# A helical minibinder on a thiol:disulfide interchange protein

The surface covered by this binder was built largely from loops, with a few helical residues among them, and it mixed aromatic and aliphatic side chains with polar groups. It belonged to a thiol:disulfide interchange protein from Betaproteobacteria, and the binder was a helical miniprotein of 88 residues. All the structures and outcomes described here were computed, with each design judged at its predicted interface, and none was measured.

Target sequence: MSLRKILAIALGAFAFSAGTAIAQTEYTVLNPSQPTEGGDKVEVTEFFWYGCGHCYKLEPFVEKWAANLPKDVVFKRVPAIPNEGWKQTAVIFYTLEAMGQLDKMHKKVFDAIHQDNVILTNRKVRDEWLAKQGVDVAKFLEVEKSFSVVTKLNRAAQMTAAYKVDGVPMIFVNGKYMTSNSLTKGDNARVFAVVDELVALSRKENAAAAAPASASATKPAGVKK

Starting binder sequence: MLKELLKELRSIVKELRELEKKPPSKRVNRQKKFVLDDAMFSLSNVRKAMEKENADEESRKEYERANAFAQKVRDEHKKRLKKEEEEQ

Computed backbone of the complex, before any changes:
Amino acid sequence: MSLRKILAIALGAFAFSAGTAIAQTEYTVLNPSQPTEGGDKVEVTEFFWYGCGHCYKLEPFVEKWAANLPKDVVFKRVPAIPNEGWKQTAVIFYTLEAMGQLDKMHKKVFDAIHQDNVILTNRKVRDEWLAKQGVDVAKFLEVEKSFSVVTKLNRAAQMTAAYKVDGVPMIFVNGKYMTSNSLTKGDNARVFAVVDELVALSRKENAAAAAPASASATKPAGVKK
Amino acid sequence: MLKELLKELRSIVKELRELEKKPPSKRVNRQKKFVLDDAMFSLSNVRKAMEKENADEESRKEYERANAFAQKVRDEHKKRLKKEEEEQ
């Protein structure tokens, strides 16, 4: 084996060791990147579906991660709407949000579907279940048809397409970086370690974009050239 | 409730069958994945409803045919993803 082949093998092995903080395989880059609503903050967006078992299993980790966010980080959830079928549960999310009840109800909706086998896509079953949870169903039905909820549903469908959502859960940082539990090989806690590193990178990129004459942006940890 | 859920299932299965006729592409495969997820969720809801209601034999057979088809599509999708992963 020639010296040149030995050097090529060593470079390949060295490349594997460069993935200490996050690996390039643990995130992707959305192109074109999407504008965010957080201003100078780093925006973290989760796309999910209440019918998704992987989203359900991720939810405790999302709640833990989101419980004490830094002031420069905003977090939002978007129910993905790639088709009309997924809209049925997205309606529940936005209606409860508009009623100011999402924080207490979000986990309960997931639990109803995945633990209690409640068929929340059937309107009669849904409305009876909502009443059992102490939700004002007459108000829910009114808010469900509101311009605010309809507009948010249309926005979620537009975002699903624009973010090129091809599965759930998917978590975006600054409308640019994407990670998911599939990219961390099913390790839900690792997803949020990856998110934290992408947030740190996005802070540096935000700072560099605000600086005069600065052309360089800090690259993500673990990025290969 | 069962009749309504079966109507929804038929619509989803029809869409999945139409996608199965198309040549493979990134767009078609993405669409199939979403429609398959929707089908699997719909099948789960139909099964729950059949456990609560006295489903006639025709409804049970319709469920079984739809479930077998969706499982076949899901297995083919898993094989394709595993093959793509091994090529990386």

In the starting model, the binder's second helix made most of the contacts. Along it, R30 lay against the target's D166, F34 against P82, W86 and V165 to G167, and D37 against W49. Further on, F41 met the target's W49, G51, I113 and T121, while N45 and K48 reached the loop carrying N117, I119 and T121. From the binder's N-terminal end, M1, E4 and L5 covered the target's I119 and N122.

## E8->Q

Taken alone, the E8->Q variant was predicted to bind the target more tightly than the starting design. In the binder's first helix, E8 had only grazed the target's Q88. The glutamine formed a hydrogen bond to the backbone of the target's T121, and elsewhere the binder's D38 came to rest against the target's G85.

Glutamine has nearly the shape of glutamate, but it carries no charge and its amide can donate a hydrogen bond as well as accept one. That probably suited a position facing the target's main chain. This design became the running best.

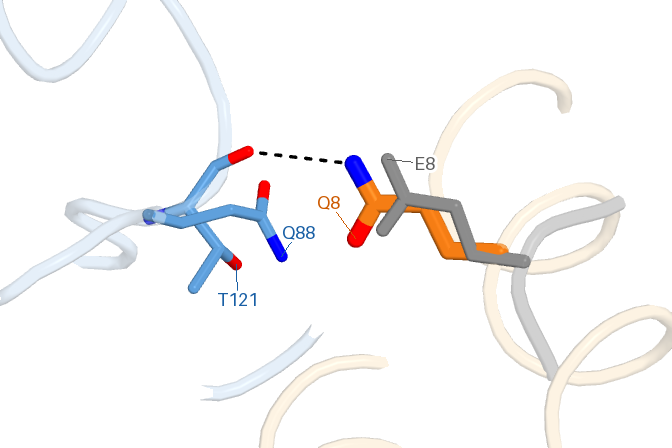
The E8->Q substitution beside Q88 and T121, with the old side chain in gray, the new one in orange and the target's residues in blue. In every panel, a dashed line is a polar contact in that particular model; the text counts only contacts that most of the models share.

## K48->L

Against the running best, the K48->L variant won on predicted affinity. With Q8 in place, this second-helix lysine had lain against the target's N117 and hydrogen-bonded to it. Leucine gave up the bond but made contact with both N117 and I119.

A compact hydrocarbon side chain is a natural partner for an isoleucine, and covering I119 was probably worth more than a hydrogen bond from a flexible lysine. L48 was carried forward with Q8.

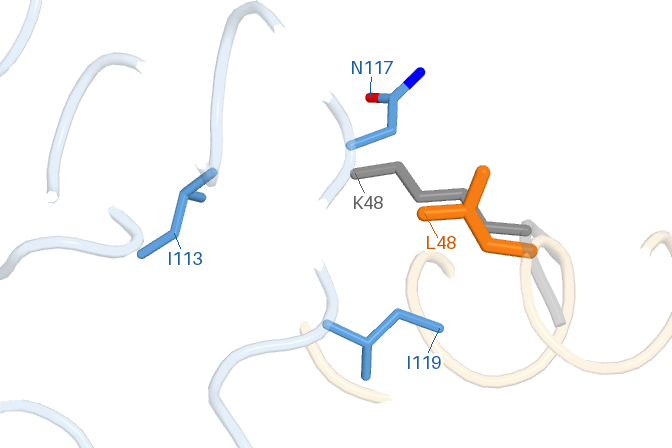
The K48->L substitution with the target's I113, N117 and I119.

## A49->G

The binder bearing A49->G was expected to hold the target about as well as the running best. The alanine, in the second helix, only brushed the target's I119, and glycine did the same. The methyl group seemed to contribute little to the interface, and glycine's usual cost to a helix did not show in the outcome. A49 stayed.

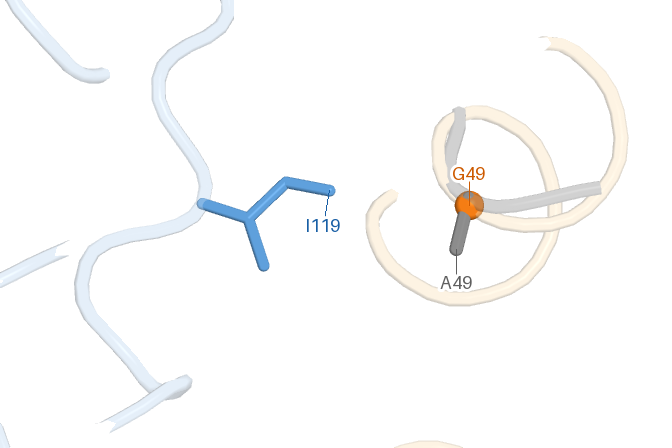
The A49->G substitution near the target's I119.

## L48->F

The L48->F design was a regression from the running best in modelled binding. Phenylalanine reached the same target residues as leucine, N117 and I119, so the larger side chain found no new partner. Farther away, the binder's Q31 lost a hydrogen bond to the backbone of the target's P82.

The local contacts did not explain the decline, though a rigid ring may have fitted this spot less easily and shifted the helix. L48 was kept.

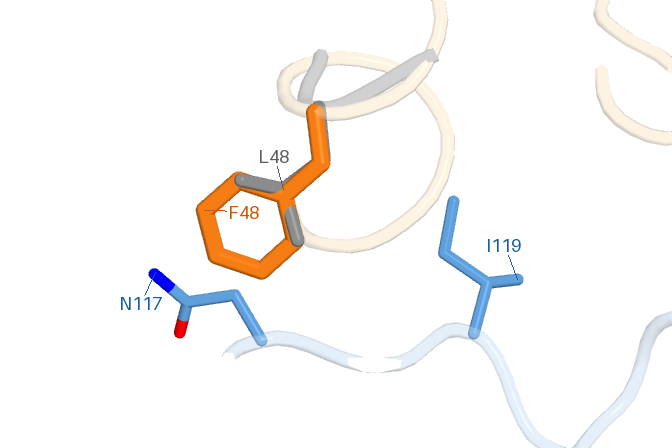
The L48->F substitution with the target's N117 and I119.

## F34->H

F34->H gave a much worse binder in the prediction. From the second helix, the phenylalanine had nestled among the target's P82, W86, V165, D166 and G167. Histidine kept P82, V165 and D166 but no longer packed against W86 or G167. It did make two hydrogen bonds, one from its own backbone to W86 and one to the backbone of V165.

The losses extended along the helix, where the binder's D37 left the target's W49 and F41 left T121. A site lined by proline, tryptophan and valine probably preferred a nonpolar occupant, and the new bonds did not compensate. The substitution was dropped.

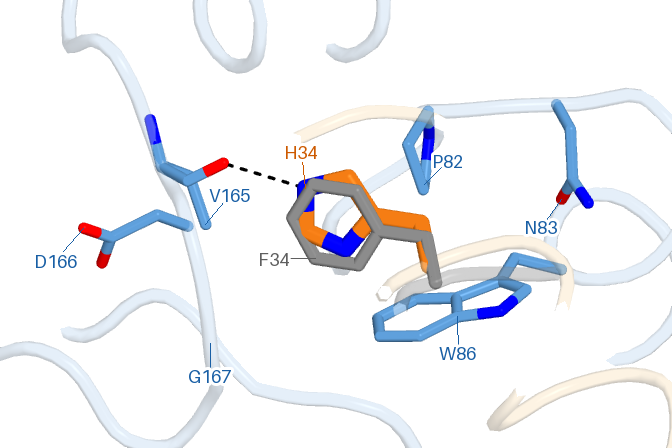
The F34->H substitution among the target's P82, N83, W86, V165, D166 and G167.

## M1->L

On its own, the M1->L variant was predicted to bind about as tightly as the running best. At the binder's N-terminus, methionine had rested on the target's I119 and N122, whereas leucine retained only N122. The contact with I119 appeared dispensable when another hydrophobic side chain filled the position, perhaps because other binder residues also covered that isoleucine. M1 remained.

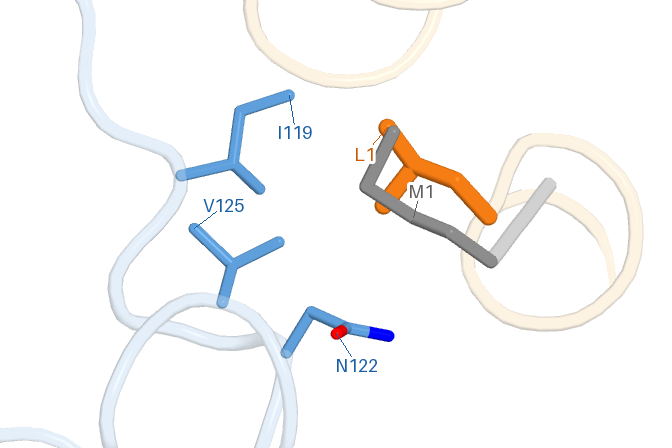
The M1->L substitution with the target's I119, N122 and V125.

## F41->Y

Set against the running best, F41->Y tied on computed affinity. Tyrosine took the phenylalanine's place in the second helix and met the same target residues, W49, G51, I113 and T121. The shared aromatic ring presumably did the work, while the added hydroxyl was accommodated without finding a hydrogen bond to the target. F41 was retained.

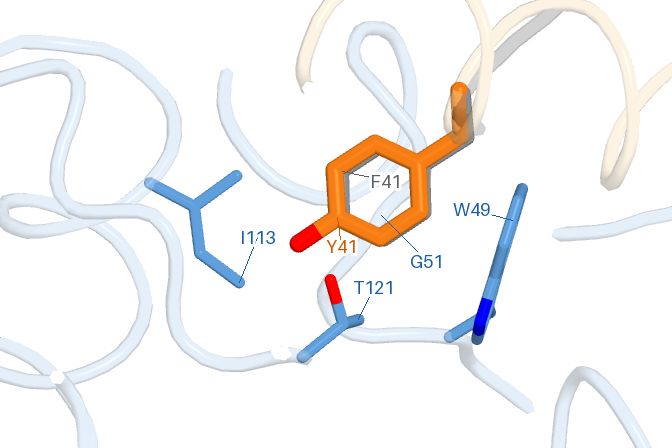
The F41->Y substitution with the target's W49, G51, I113 and T121.

## D38->S

With D38->S, the binder was modelled to stick to the target about as well as the running best. The second-helix aspartate had lain against the target's G85 and W86. Serine replaced that packing with hydrogen bonds to N83 and W86, while the binder's Q31 lost its bond to the backbone of the target's P82. Gains and losses seemed to cancel, suggesting that the negative charge was not essential here. D38 stayed in place.

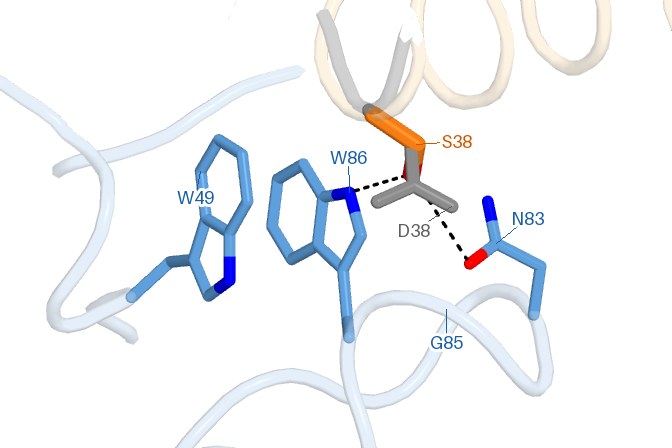
The D38->S substitution with the target's W49, N83, G85 and W86.

## F34->Y

The F34->Y design marked a large predicted step down from the running best. Tyrosine still packed against the target's P82 and D166 and made a hydrogen bond to the backbone of V165, but it lost the phenylalanine's packing on W86, V165 and G167. The bond from the binder's Q31 to the target's P82 also disappeared.

The hydroxyl that had been harmless at binder position 41 was costly here. As with histidine, a polar ring bonded to V165 and stopped packing on W86, which suggested that the tryptophan contact was the more valuable. Tyrosine was not carried forward.

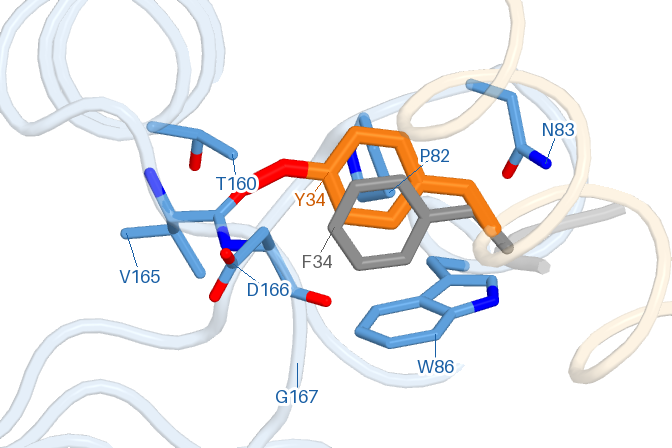
The F34->Y substitution with the target's P82, N83, W86, T160, V165, D166 and G167.

## A49->R

A49->R made for a far weaker predicted binder. Like alanine, the arginine hardly reached the target's I119, so its own contacts did not account for the result. The changes lay elsewhere: the binder's Q8 lost its bond to the backbone of the target's T121, and L48 came off I119, although M1 picked up V125.

The contacts introduced by Q8 and L48 were thus undone together. Since glycine had been tolerated, the likely trouble was arginine's bulk or charge disturbing how the binder sat on this loop. A49 was kept.

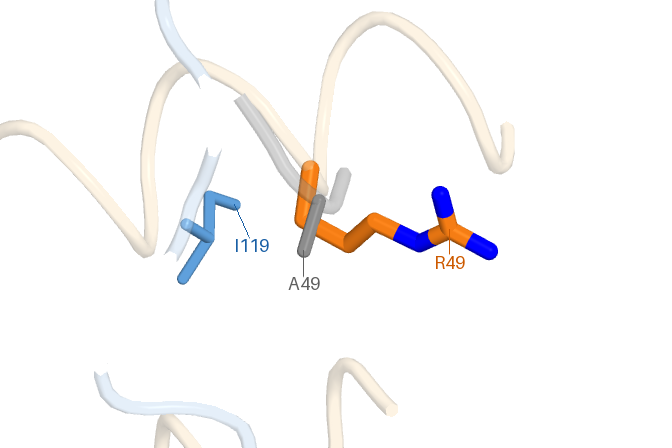
The A49->R substitution near the target's I119.

## F34->M

By itself, the F34->M variant was expected to bind the target more tightly than the running best. Methionine preserved the packing on the target's P82, W86, V165 and D166, let go of G167, and added a hydrogen bond from its own backbone to W86. Around it, the binder's E15 and D38 both formed hydrogen bonds to the target's N83, and R30 reached K164, although F41 lost touch with T121.

Histidine had made the same kind of backbone bond to W86, so that bond alone was an unlikely explanation. Methionine, unlike histidine or tyrosine, stayed packed against the tryptophan, and its flexible, nonpolar chain may have let the neighbouring residues settle closer than phenylalanine had. M34 joined Q8 and L48 in the running best.

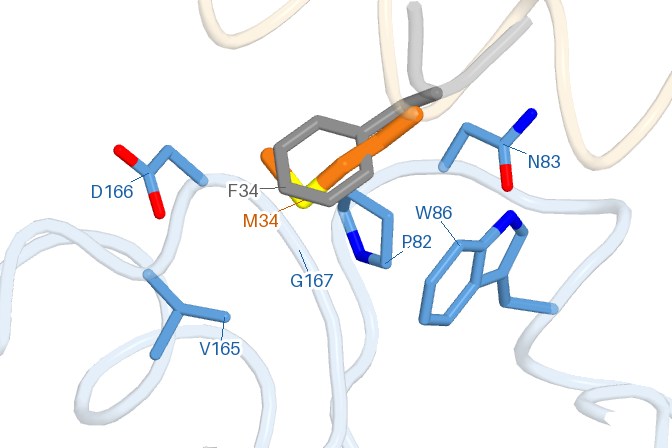
The F34->M substitution among the target's P82, N83, W86, V165, D166 and G167.

## F41->S

Compared with the running best, the F41->S variant lost heavily on predicted affinity. The phenylalanine had spanned the target's W49, G51 and I113, and serine reached only W49. The binder's Q31 also lost its bond to the target's P82, and L48 drew away from N117.

Together with the neutral result for tyrosine, this suggested that the position needed a large ring to fill the space between the target's tryptophan and isoleucine. F41 stayed.

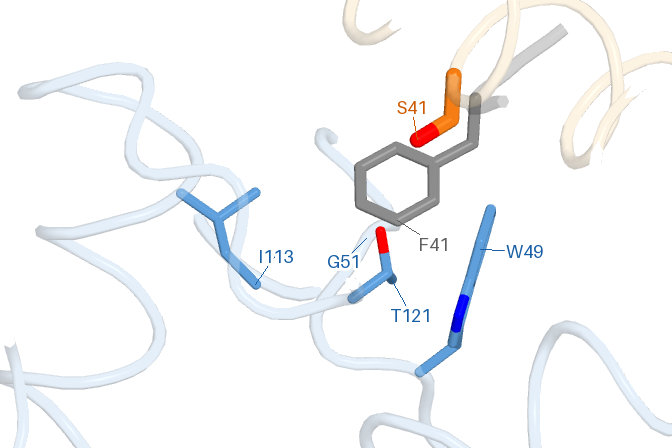
The F41->S substitution with the target's W49, G51, I113 and T121.

## M1->N

The binder carrying M1->N was predicted to hold the target much less well than the running best. Where methionine had covered the target's I119 and N122, asparagine made only glancing contact with N122. Distant contacts went too, with the binder's E15 losing the target's N83, R30 losing K164 and Q31 losing P82.

Leucine had also given up I119, at no evident cost, so that loss was probably not the cause by itself. More likely, a hydrophobic side chain resting on N122 helped seat this end of the binder, and a short polar one could not. M1 was retained.

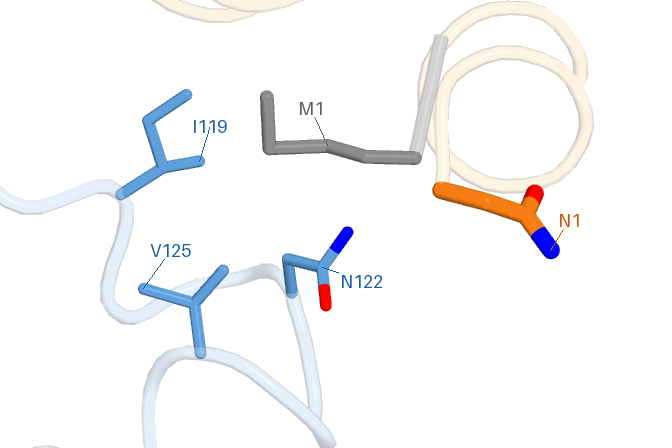
The M1->N substitution with the target's I119, N122 and V125.

## K33->R

The K33->R design brought no real change from the running best in computed binding. The second-helix lysine had only skimmed the target's D166, whereas arginine lay against it and hydrogen-bonded to its backbone. These added contacts brought no clear benefit, possibly because they sat at the rim of the interface, where water competes for polar groups. K33 remained.

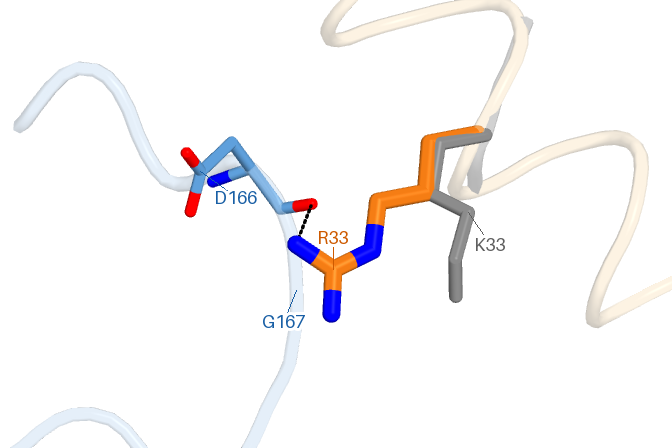
The K33->R substitution with the target's D166 and G167.

## D75->A

D75->A left predicted binding essentially unchanged. The position lay in the binder's third helix, and neither aspartate nor alanine made any lasting contact with the target, which fitted the neutral outcome. The substitution was not adopted.

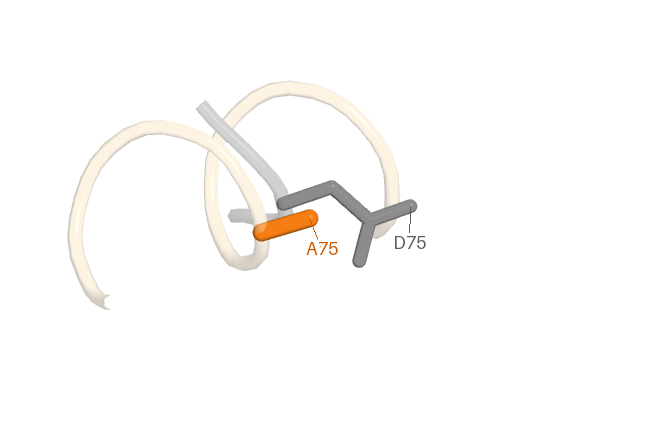
The D75->A substitution, with no target residue close enough to be drawn.

## The final design: E8->Q/F34->M/K48->L

The best design overall carried E8->Q/F34->M/K48->L. It was predicted to bind far better than the starting design, and its interface was modelled with confidence. In that model, Q8 hydrogen-bonded to the target's Q88 as well as to the backbone of T121.

Final binder sequence: MLKELLKQLRSIVKELRELEKKPPSKRVNRQKKMVLDDAMFSLSNVRLAMEKENADEESRKEYERANAFAQKVRDEHKKRLKKEEEEQ

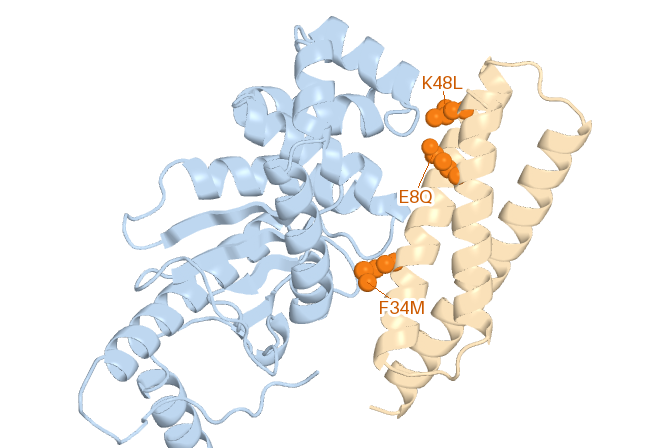
The whole final complex, with the target in pale blue, the binder in pale orange and the side chains changed by E8->Q/F34->M/K48->L as orange spheres.

## What this target wants from a binder

The predictions favored a helix that presented nonpolar side chains at three sites, each with its own preference. At binder position 34, facing the target's P82, W86 and V165, methionine did best and phenylalanine came next, while the more polar rings of histidine and tyrosine did badly. At position 41, facing the target's W49, G51 and I113, phenylalanine or tyrosine served and serine did not. At position 48, over the target's N117 and I119, leucine was preferred to both lysine and phenylalanine.

Around these sites, the models favored a neutral amide at binder position 8, within reach of the backbone of the target's T121. They also favored methionine or leucine over asparagine at position 1, and a small residue over arginine at position 49. The substitutions tried at positions 33, 38 and 75 made little difference. Above all, the predictions argued against giving up nonpolar packing at positions 34 and 41, even when new hydrogen bonds came in exchange.